Changing a nanobody against an ArsR-type helix-turn-helix protein

The nanobody covers a surface of its target, an HTH arsR-type domain-containing protein, that runs from an acidic helix and loop, across a second helix, to neighbouring strands bearing basic and hydrophobic side chains.

Target sequence: MSKQELPLVDAGQACCAPLVCAPLTEAEAGELAPLFKAIGDPVRLRLLSLIACHEGGEACVCDLTDAFELTPPTISHHLKVLKQAGLIDSQRRGTWVYYWLNPGVLERLSAVLGPRALVSA

Starting nanobody: EVQLVESGGGVVQPGGSLRLSCAASGFIFSRYSMYWYRQAAGIERELIARITRKGSTFYVDSVKGRFTISRDNSENTMYLQMNSLRAEDTGLYYCAKEGIDEEDDDIILIWGQGTLVTVSS

Structure prediction before any mutation:
Amino acid sequence: MSKQELPLVDAGQACCAPLVCAPLTEAEAGELAPLFKAIGDPVRLRLLSLIACHEGGEACVCDLTDAFELTPPTISHHLKVLKQAGLIDSQRRGTWVYYWLNPGVLERLSAVLGPRALVSA
Amino acid sequence: EVQLVESGGGVVQPGGSLRLSCAASGFIFSRYSMYWYRQAAGIERELIARITRKGSTFYVDSVKGRFTISRDNSENTMYLQMNSLRAEDTGLYYCAKEGIDEEDDDIILIWGQGTLVTVSS
């Protein structure tokens, strides 16, 4: 094999693996990192799951606070962290506030963590 | 106007029992989760029990098995049955309801004025 300029087209040389896809850029990592920071908490992960699993894709704040043994102000803080990160949005409707996942946000997160072979295809 | 009026506090010997009531008005009682907090001298208020709109209950470990929270939606009243009282149960007992801050949609607690429980040692 390698006649020579040993390093060039050495198909049989098992030294280092080349990149098989494009890694995240600095800018892409900067945009995604706050999303991961916001979900890096057991309460916030459970809140996202509850919101995502409610029929119609929207959860009433009352159903969210009822699911936890935490105080309503504590749940409110966690919801604000998720909303400020862009993971959820909300709207007051009468005496209640309703929450939903922002469209496509879970797809963005899974694309970072998915199998590289599937992503590179 | 939301009003929460606690009653039933008093002086009791260790091992004794008391039943607190929280009479509610100014809102649709059955639509809200309700809470009991207590405050010992020099300490922040602490959650001790919660009952959800659907009747599910929660107790902190220090009162579990001794205190029972309940609600009567037809009378707009929440109760706290306190058995096997100890000196450390002495304090002001507050009822609270879940609410929404009109300015920022934060989930907040709306408080009663409290009822004093004294367990003489």

Every structure here, and every gain, loss or tie, is computed rather than measured. All changes are to the binder, and each trial builds on the best design so far and is compared with it.

1. The changes are glutamate 98 to isoleucine, isoleucine 100 to valine and isoleucine 108 to aspartate, all in CDR3. Glu98 hydrogen-bonds to target Thr65 and touches Pro72, Ile100 lies against target Arg92 and Val97, and Ile108 has no stable contact. Predicted affinity holds level, so nothing is kept. Ile98 trades the hydrogen bond for contact with target Trp96, and Val100 adds a backbone bond to target Arg92. Gains and losses may cancel.

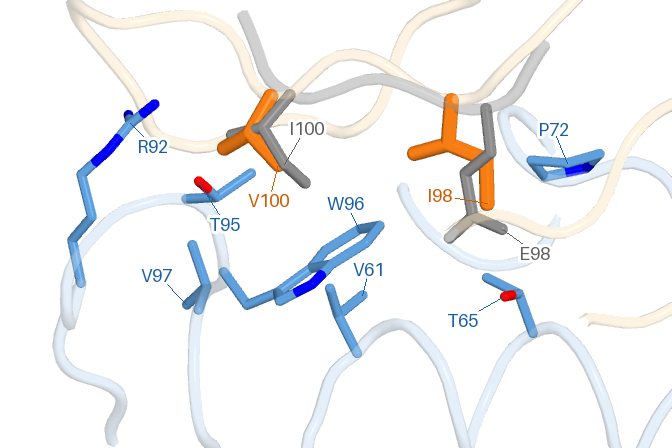
Glutamate 98 to isoleucine and isoleucine 100 to valine near target Thr65, Arg92 and Trp96, with old side chains gray, new ones orange and target residues blue. Throughout, dashed lines are the polar contacts of just the one model drawn; the text follows the consensus of the predictions, so the two can differ.

2. Next come arginine 31 to glutamate, phenylalanine 58 to leucine and glutamate 98 to methionine. Arg31 in CDR1 grazes target Trp96, Phe58 in CDR2 rests on target Glu69, and Glu98 sits near target Asp66. The variant comes out ahead in the prediction, and all three changes carry forward. Met98 fits against target Cys62, Thr65, Pro72 and Trp96, while the other two keep their partners. Less charge repulsion and better packing plausibly help, though no change is isolated.

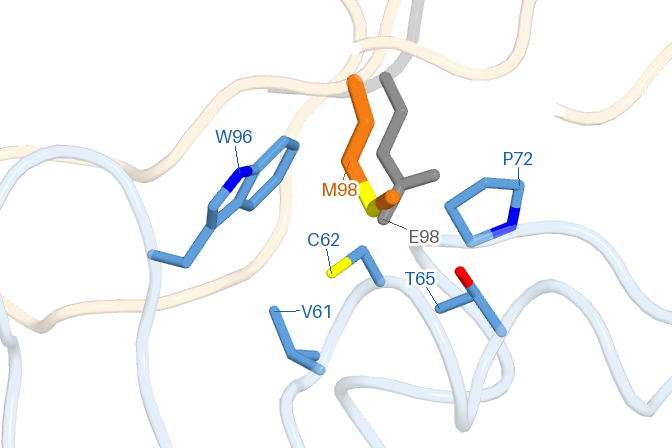
Glutamate 98 to methionine among target Cys62, Thr65, Pro72 and Trp96.

3. This trial combines leucine 58 to aspartate, methionine 98 to leucine and isoleucine 107 to glycine. Leu58 touches target Glu69, Met98 the patch around target Thr65, and CDR3's Ile107 target Val61, Pro72 and Ser76. Predicted affinity decreases sharply, and the set is dropped. No reliable pose emerges, so explanations are tentative: glycine removes a packing side chain, and aspartate may repel target Glu69.

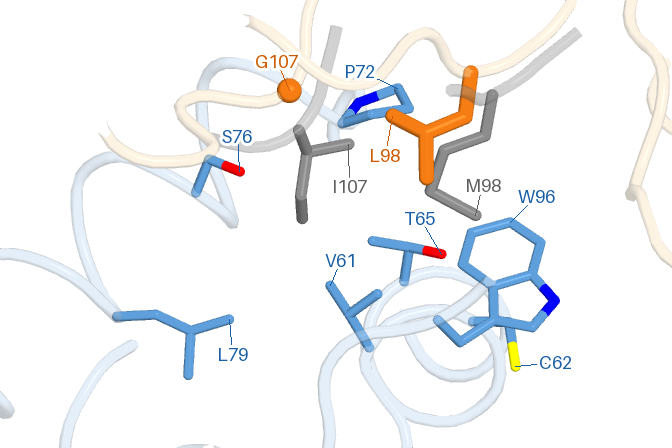
Methionine 98 to leucine and isoleucine 107 to glycine, with target Val61, Pro72 and Ser76.

4. Serine 33 to asparagine accompanies aspartate 106 to threonine and leucine 109 to methionine. Ser33 hydrogen-bonds to target Asp66, Asp106 forms a salt bridge with target Lys80, and Leu109 covers target Pro72 and Pro73. The design falls behind in the prediction and is set aside. Asn33 and Met109 preserve their contacts, but Thr106 only brushes target Ser76, making the lost salt bridge a likely cost.

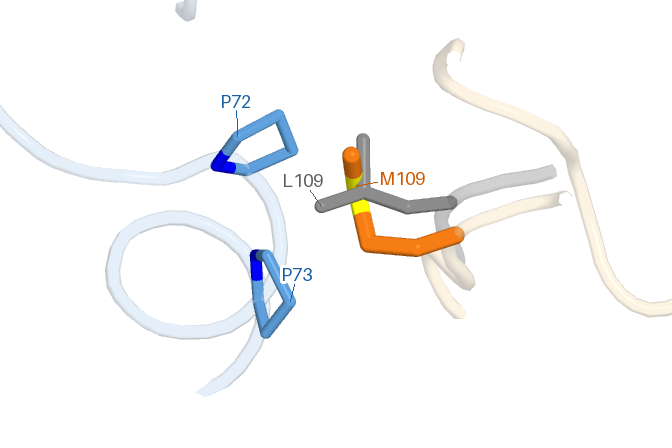
Leucine 109 to methionine beside target Pro72 and Pro73.

5. CDR3 receives aspartate 101 to proline, aspartate 104 to threonine and aspartate 105 to glutamate. Asp101 grazes target Arg92, Asp104 has no lasting partner, and Asp105 pairs with target Arg92 and touches Val97. Predicted affinity increases, and all three are kept. Glu105 now bridges to target Lys83 and hydrogen-bonds to Ser90, while binder Ile100, Pro101 and Thr104 make backbone hydrogen bonds to target Arg92. The loop may settle better against the strand, perhaps stiffened by proline.

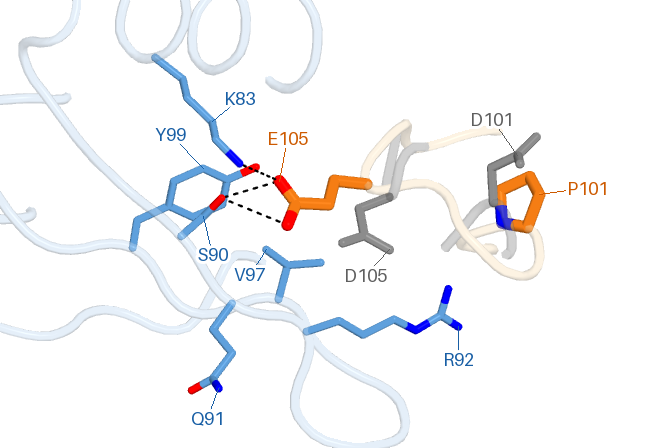
Aspartate 105 to glutamate and aspartate 101 to proline near target Lys83, Ser90 and Arg92.

6. Tyrosine 35 to asparagine replaces a CDR1 ring that rests on target Pro72. It comes out behind in the prediction, so tyrosine stays. Asn35 makes no stable contact, and binder Arg53 loses its salt bridge to target Asp66. Aromatic rings pack well against proline, and asparagine is probably too short to substitute.

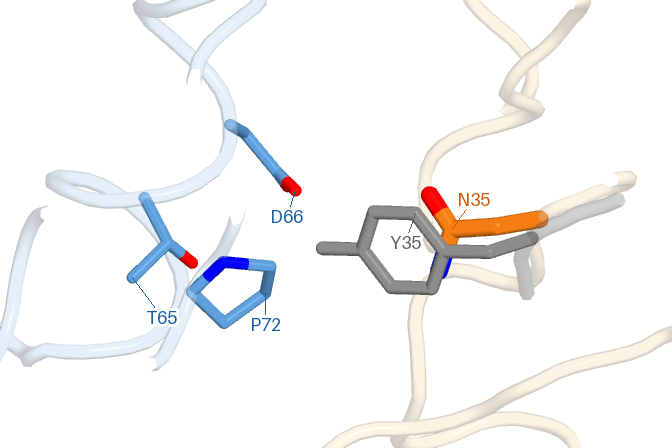
Tyrosine 35 to asparagine, with target Thr65, Asp66 and Pro72.

7. The changes are isoleucine 100 to aspartate, proline 101 to aspartate and aspartate 106 to leucine. The first two residues bond to target Arg92 through their backbones, Ile100 also touches target Trp96 and Val97, and Asp106 pairs with target Lys80. Predicted affinity decreases, and none is retained. Asp100 gains a salt bridge to target Arg92, but the backbone bonds vanish, as do the bridges to target Lys80 and Lys83. One new charge pair apparently cannot replace that network.

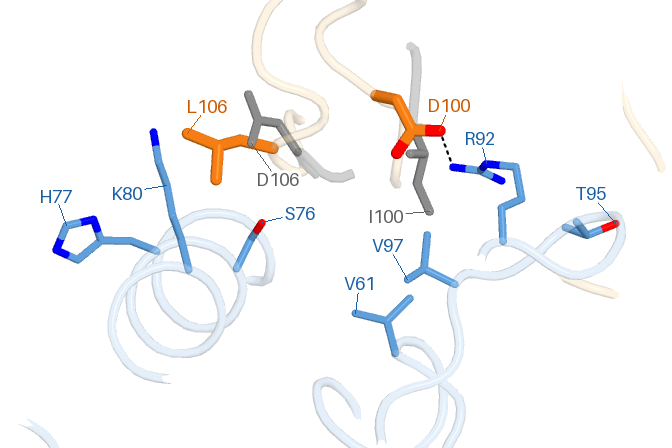
Isoleucine 100 to aspartate and aspartate 106 to leucine near target Lys80, Arg92 and Val97.

8. Glutamate 31 to valine joins serine 33 to asparagine and methionine 98 to isoleucine. Glu31 brushes target Trp96, Ser33 bonds to target Asp66, and Met98 spans target Cys62, Thr65, Pro72 and Trp96. The prediction puts this variant far behind, and it is discarded. Val31 and Asn33 keep the old contacts, while Ile98 touches only target Pro72. Lost packing could contribute, but the changes cannot be separated here.

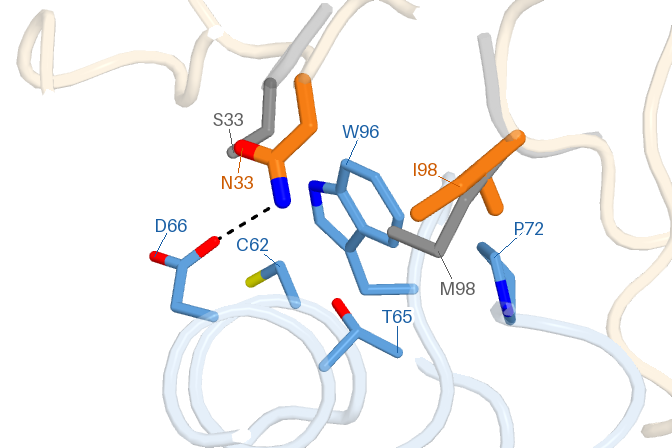
Methionine 98 to isoleucine and serine 33 to asparagine beside target Asp66, Pro72 and Trp96.

9. Threonine 57 to isoleucine comes with two reversions, leucine 58 to phenylalanine and glutamate 105 to aspartate. Thr57 has no regular partner, Leu58 touches target Glu69, and Glu105 engages target Lys83, Ser90 and Val97. Predicted affinity is essentially unchanged, and the best design so far stands. Phe58 and Asp105 keep those partners, suggesting that neither position alone explains the earlier gains.

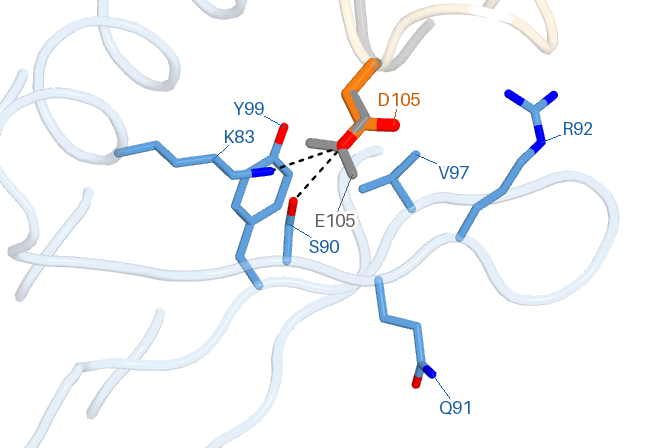
Glutamate 105 to aspartate near target Lys83, Ser90 and Val97.

10. This trial makes tyrosine 32 to methionine, isoleucine 107 to methionine and leucine 109 to phenylalanine. Tyr32 leans on target Trp96, while Ile107 and Leu109 meet at target Pro72. Predicted affinity decreases, so the old residues remain. Met107 adds target Thr65 and Ile75, and Phe109 adds target Thr71, although binder Ile100 loses target Trp96. The contacts do not clearly explain the result, and touching more need not mean fitting better.

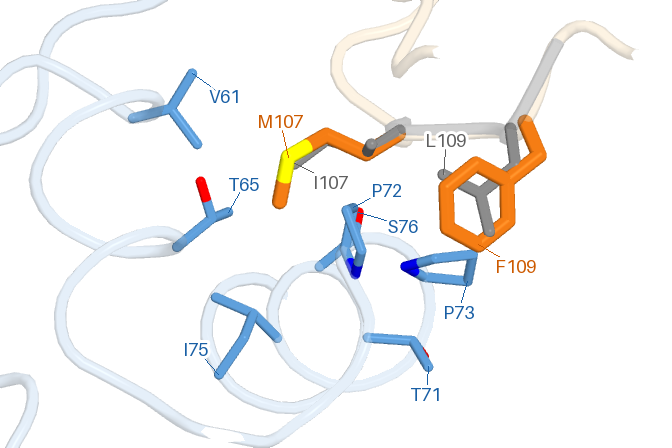
Isoleucine 107 to methionine and leucine 109 to phenylalanine around target Thr71, Pro72 and Ile75.

11. Next are serine 33 to histidine, tyrosine 35 to methionine and threonine 52 to asparagine. Ser33 and Thr52 contact target Asp66, and Tyr35 contacts target Pro72. The combination comes out behind in the prediction and is dropped. New hydrogen bonds form and binder Arg50 pairs with target Asp66, but binder Arg53 loses its hold on target Cys62, Asp63 and Asp66. That loss may outweigh the additions.

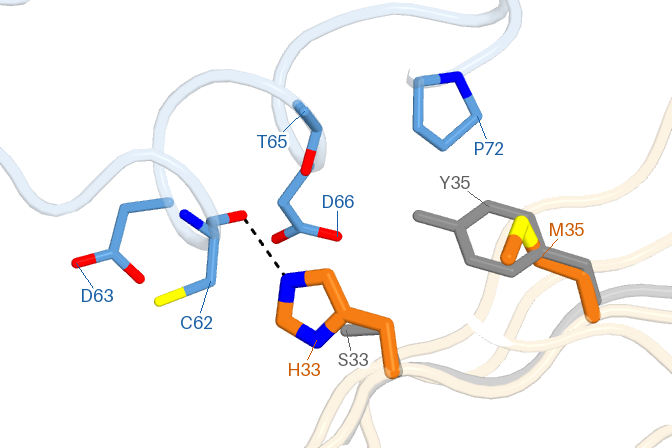
Serine 33 to histidine and tyrosine 35 to methionine near target Cys62, Asp66 and Pro72.

12. Arginine 53 to tyrosine is combined with methionine 98 to tryptophan and proline 101 to tryptophan. Arg53 bridges target Asp63 and Asp66, Met98 lies against the target's Thr65 patch, and Pro101 bonds to target Arg92. A large decrease in predicted affinity rules the set out. Tyr53 offers only a hydrogen bond to target Asp63, Trp98 still packs, and Trp101 merely skims target Arg92. Losing both salt bridges and backbone bonds probably hurts.

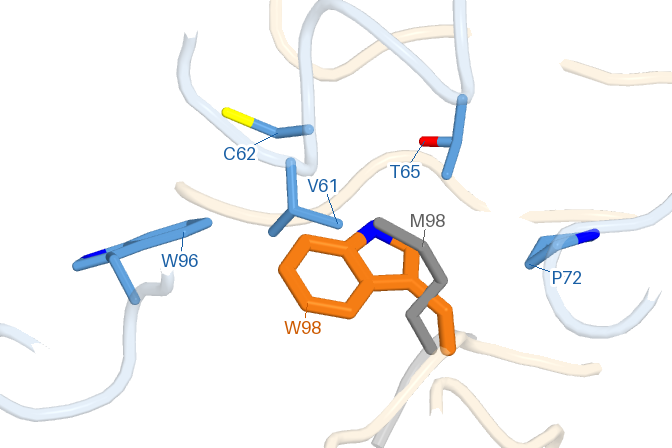
Methionine 98 to tryptophan among target Val61, Cys62, Pro72 and Trp96.

13. Methionine 98 to isoleucine now appears alone, replacing a side chain that touches target Cys62, Thr65, Pro72 and Trp96. The prediction is about even, and methionine stays. Ile98 retains only target Thr65 and Pro72, which seems sufficient. This change alone therefore does not account for the large loss in trial 8.

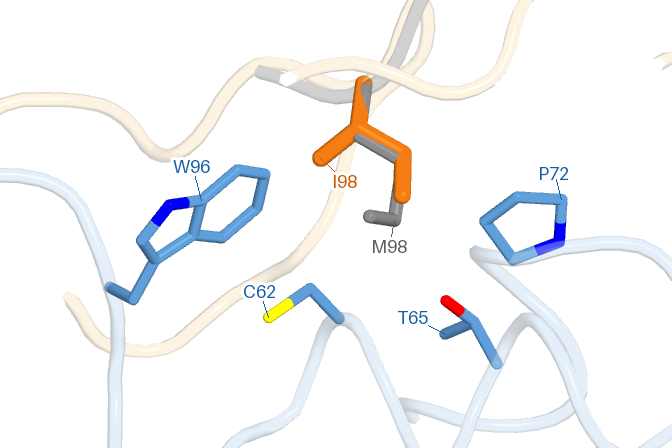
Methionine 98 to isoleucine, with target Cys62, Thr65, Pro72 and Trp96.

14. The changes are arginine 53 to tryptophan, methionine 98 to histidine and isoleucine 107 to histidine. Arg53 pairs with the target's acidic helix, and Met98 and Ile107 both touch target Pro72. The design lands far behind in the prediction and is not kept. Without a dependable pose, one can only suspect the lost positive charge and the polar rings at hydrophobic positions.

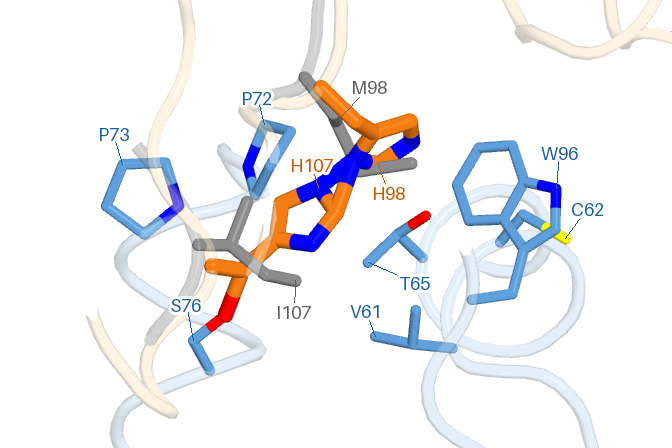
Isoleucine 107 to histidine and methionine 98 to histidine near target Thr65, Pro72 and Ser76.

15. Glycine 99 to histidine adds a side chain at a CDR3 position with no stable target contact. Predicted affinity increases, and the change carries forward. His99 has no stable contact either, and binder Ile107 loses target Val61, so contacts do not explain the gain. Replacing flexible glycine might restrict the loop's shape.

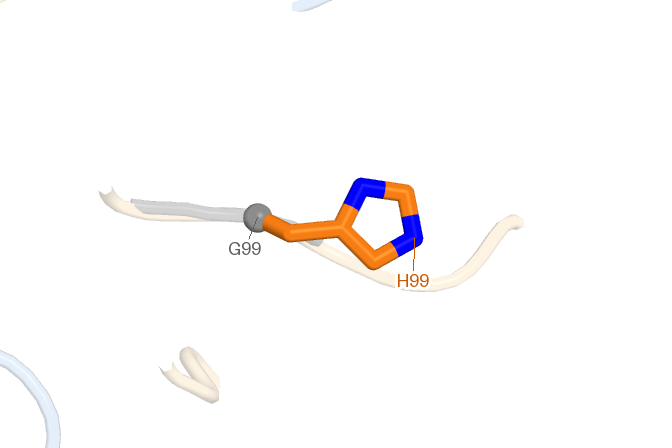
Glycine 99 to histidine, with no target residue close enough to draw.

16. Isoleucine 100 to valine shortens a side chain lying against target Arg92, Trp96 and Val97. Valine comes out behind in the prediction and is dropped. It keeps the backbone bond but no longer reaches target Val97, suggesting that isoleucine's extra carbon is useful here. Valine does reach that residue in trial 1, so the surrounding loop may matter.

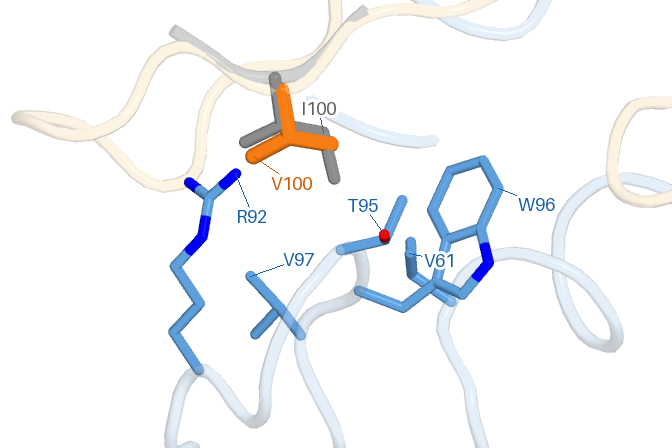
Isoleucine 100 to valine beside target Arg92, Trp96 and Val97.

17. Glutamate 102 to aspartate shortens a CDR3 acid that grazes target Arg92. Predicted affinity stays about the same, and glutamate remains. Asp102 forms a salt bridge with that arginine, but the cost of shedding water may offset the attraction.

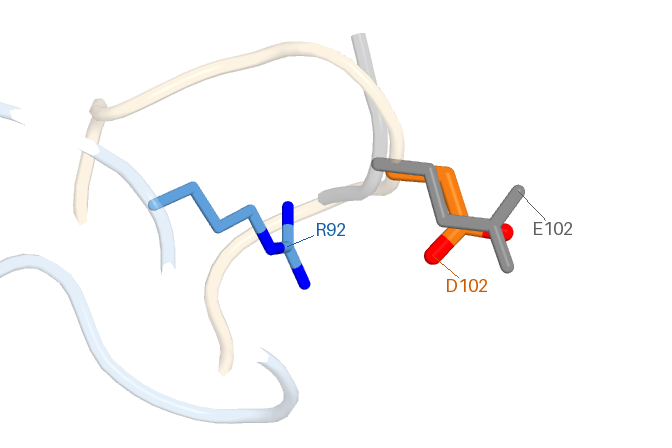
Glutamate 102 to aspartate beside target Arg92.

The best design overall comes from trial 15 and is far ahead of the start in the prediction, with a confidently modelled interface. Its new residues are Glu31, Leu58, Met98, His99, Pro101, Thr104 and Glu105.

Final nanobody: EVQLVESGGGVVQPGGSLRLSCAASGFIFSEYSMYWYRQAAGIERELIARITRKGSTLYVDSVKGRFTISRDNSENTMYLQMNSLRAEDTGLYYCAKMHIPEETEDIILIWGQGTLVTVSS

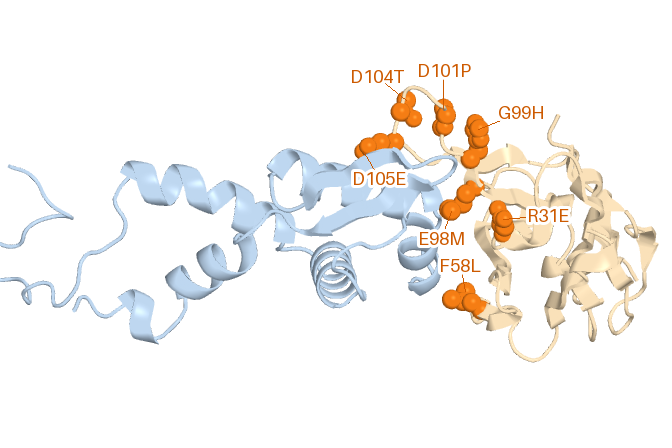
The final complex, with the target pale blue, the binder pale orange and side chains that differ from the start as orange spheres.

The predictions favor a hydrophobic centre flanked by complementary charges. Around target Pro72, they favor a binder with aromatic Tyr35, methionine or isoleucine at 98, and aliphatic Ile107 and Leu109. Target Asp63 and Asp66 appear best served by the binder's positive Arg53, with small, polar Ser33 and Thr52 nearby, while target Lys83 and Lys80 pair with acids at binder 105 and 106. Along the strands, the favored binder has Ile100 for packing, a loop whose backbone bonds to target Arg92, and histidine rather than glycine at 99.

The predictions argue against shrinking binder Tyr35 or Ile100. Less directly, since those changes come in groups, they also argue against giving up the salt bridges of binder Arg53 and Asp106, or placing glycine or histidine at 107.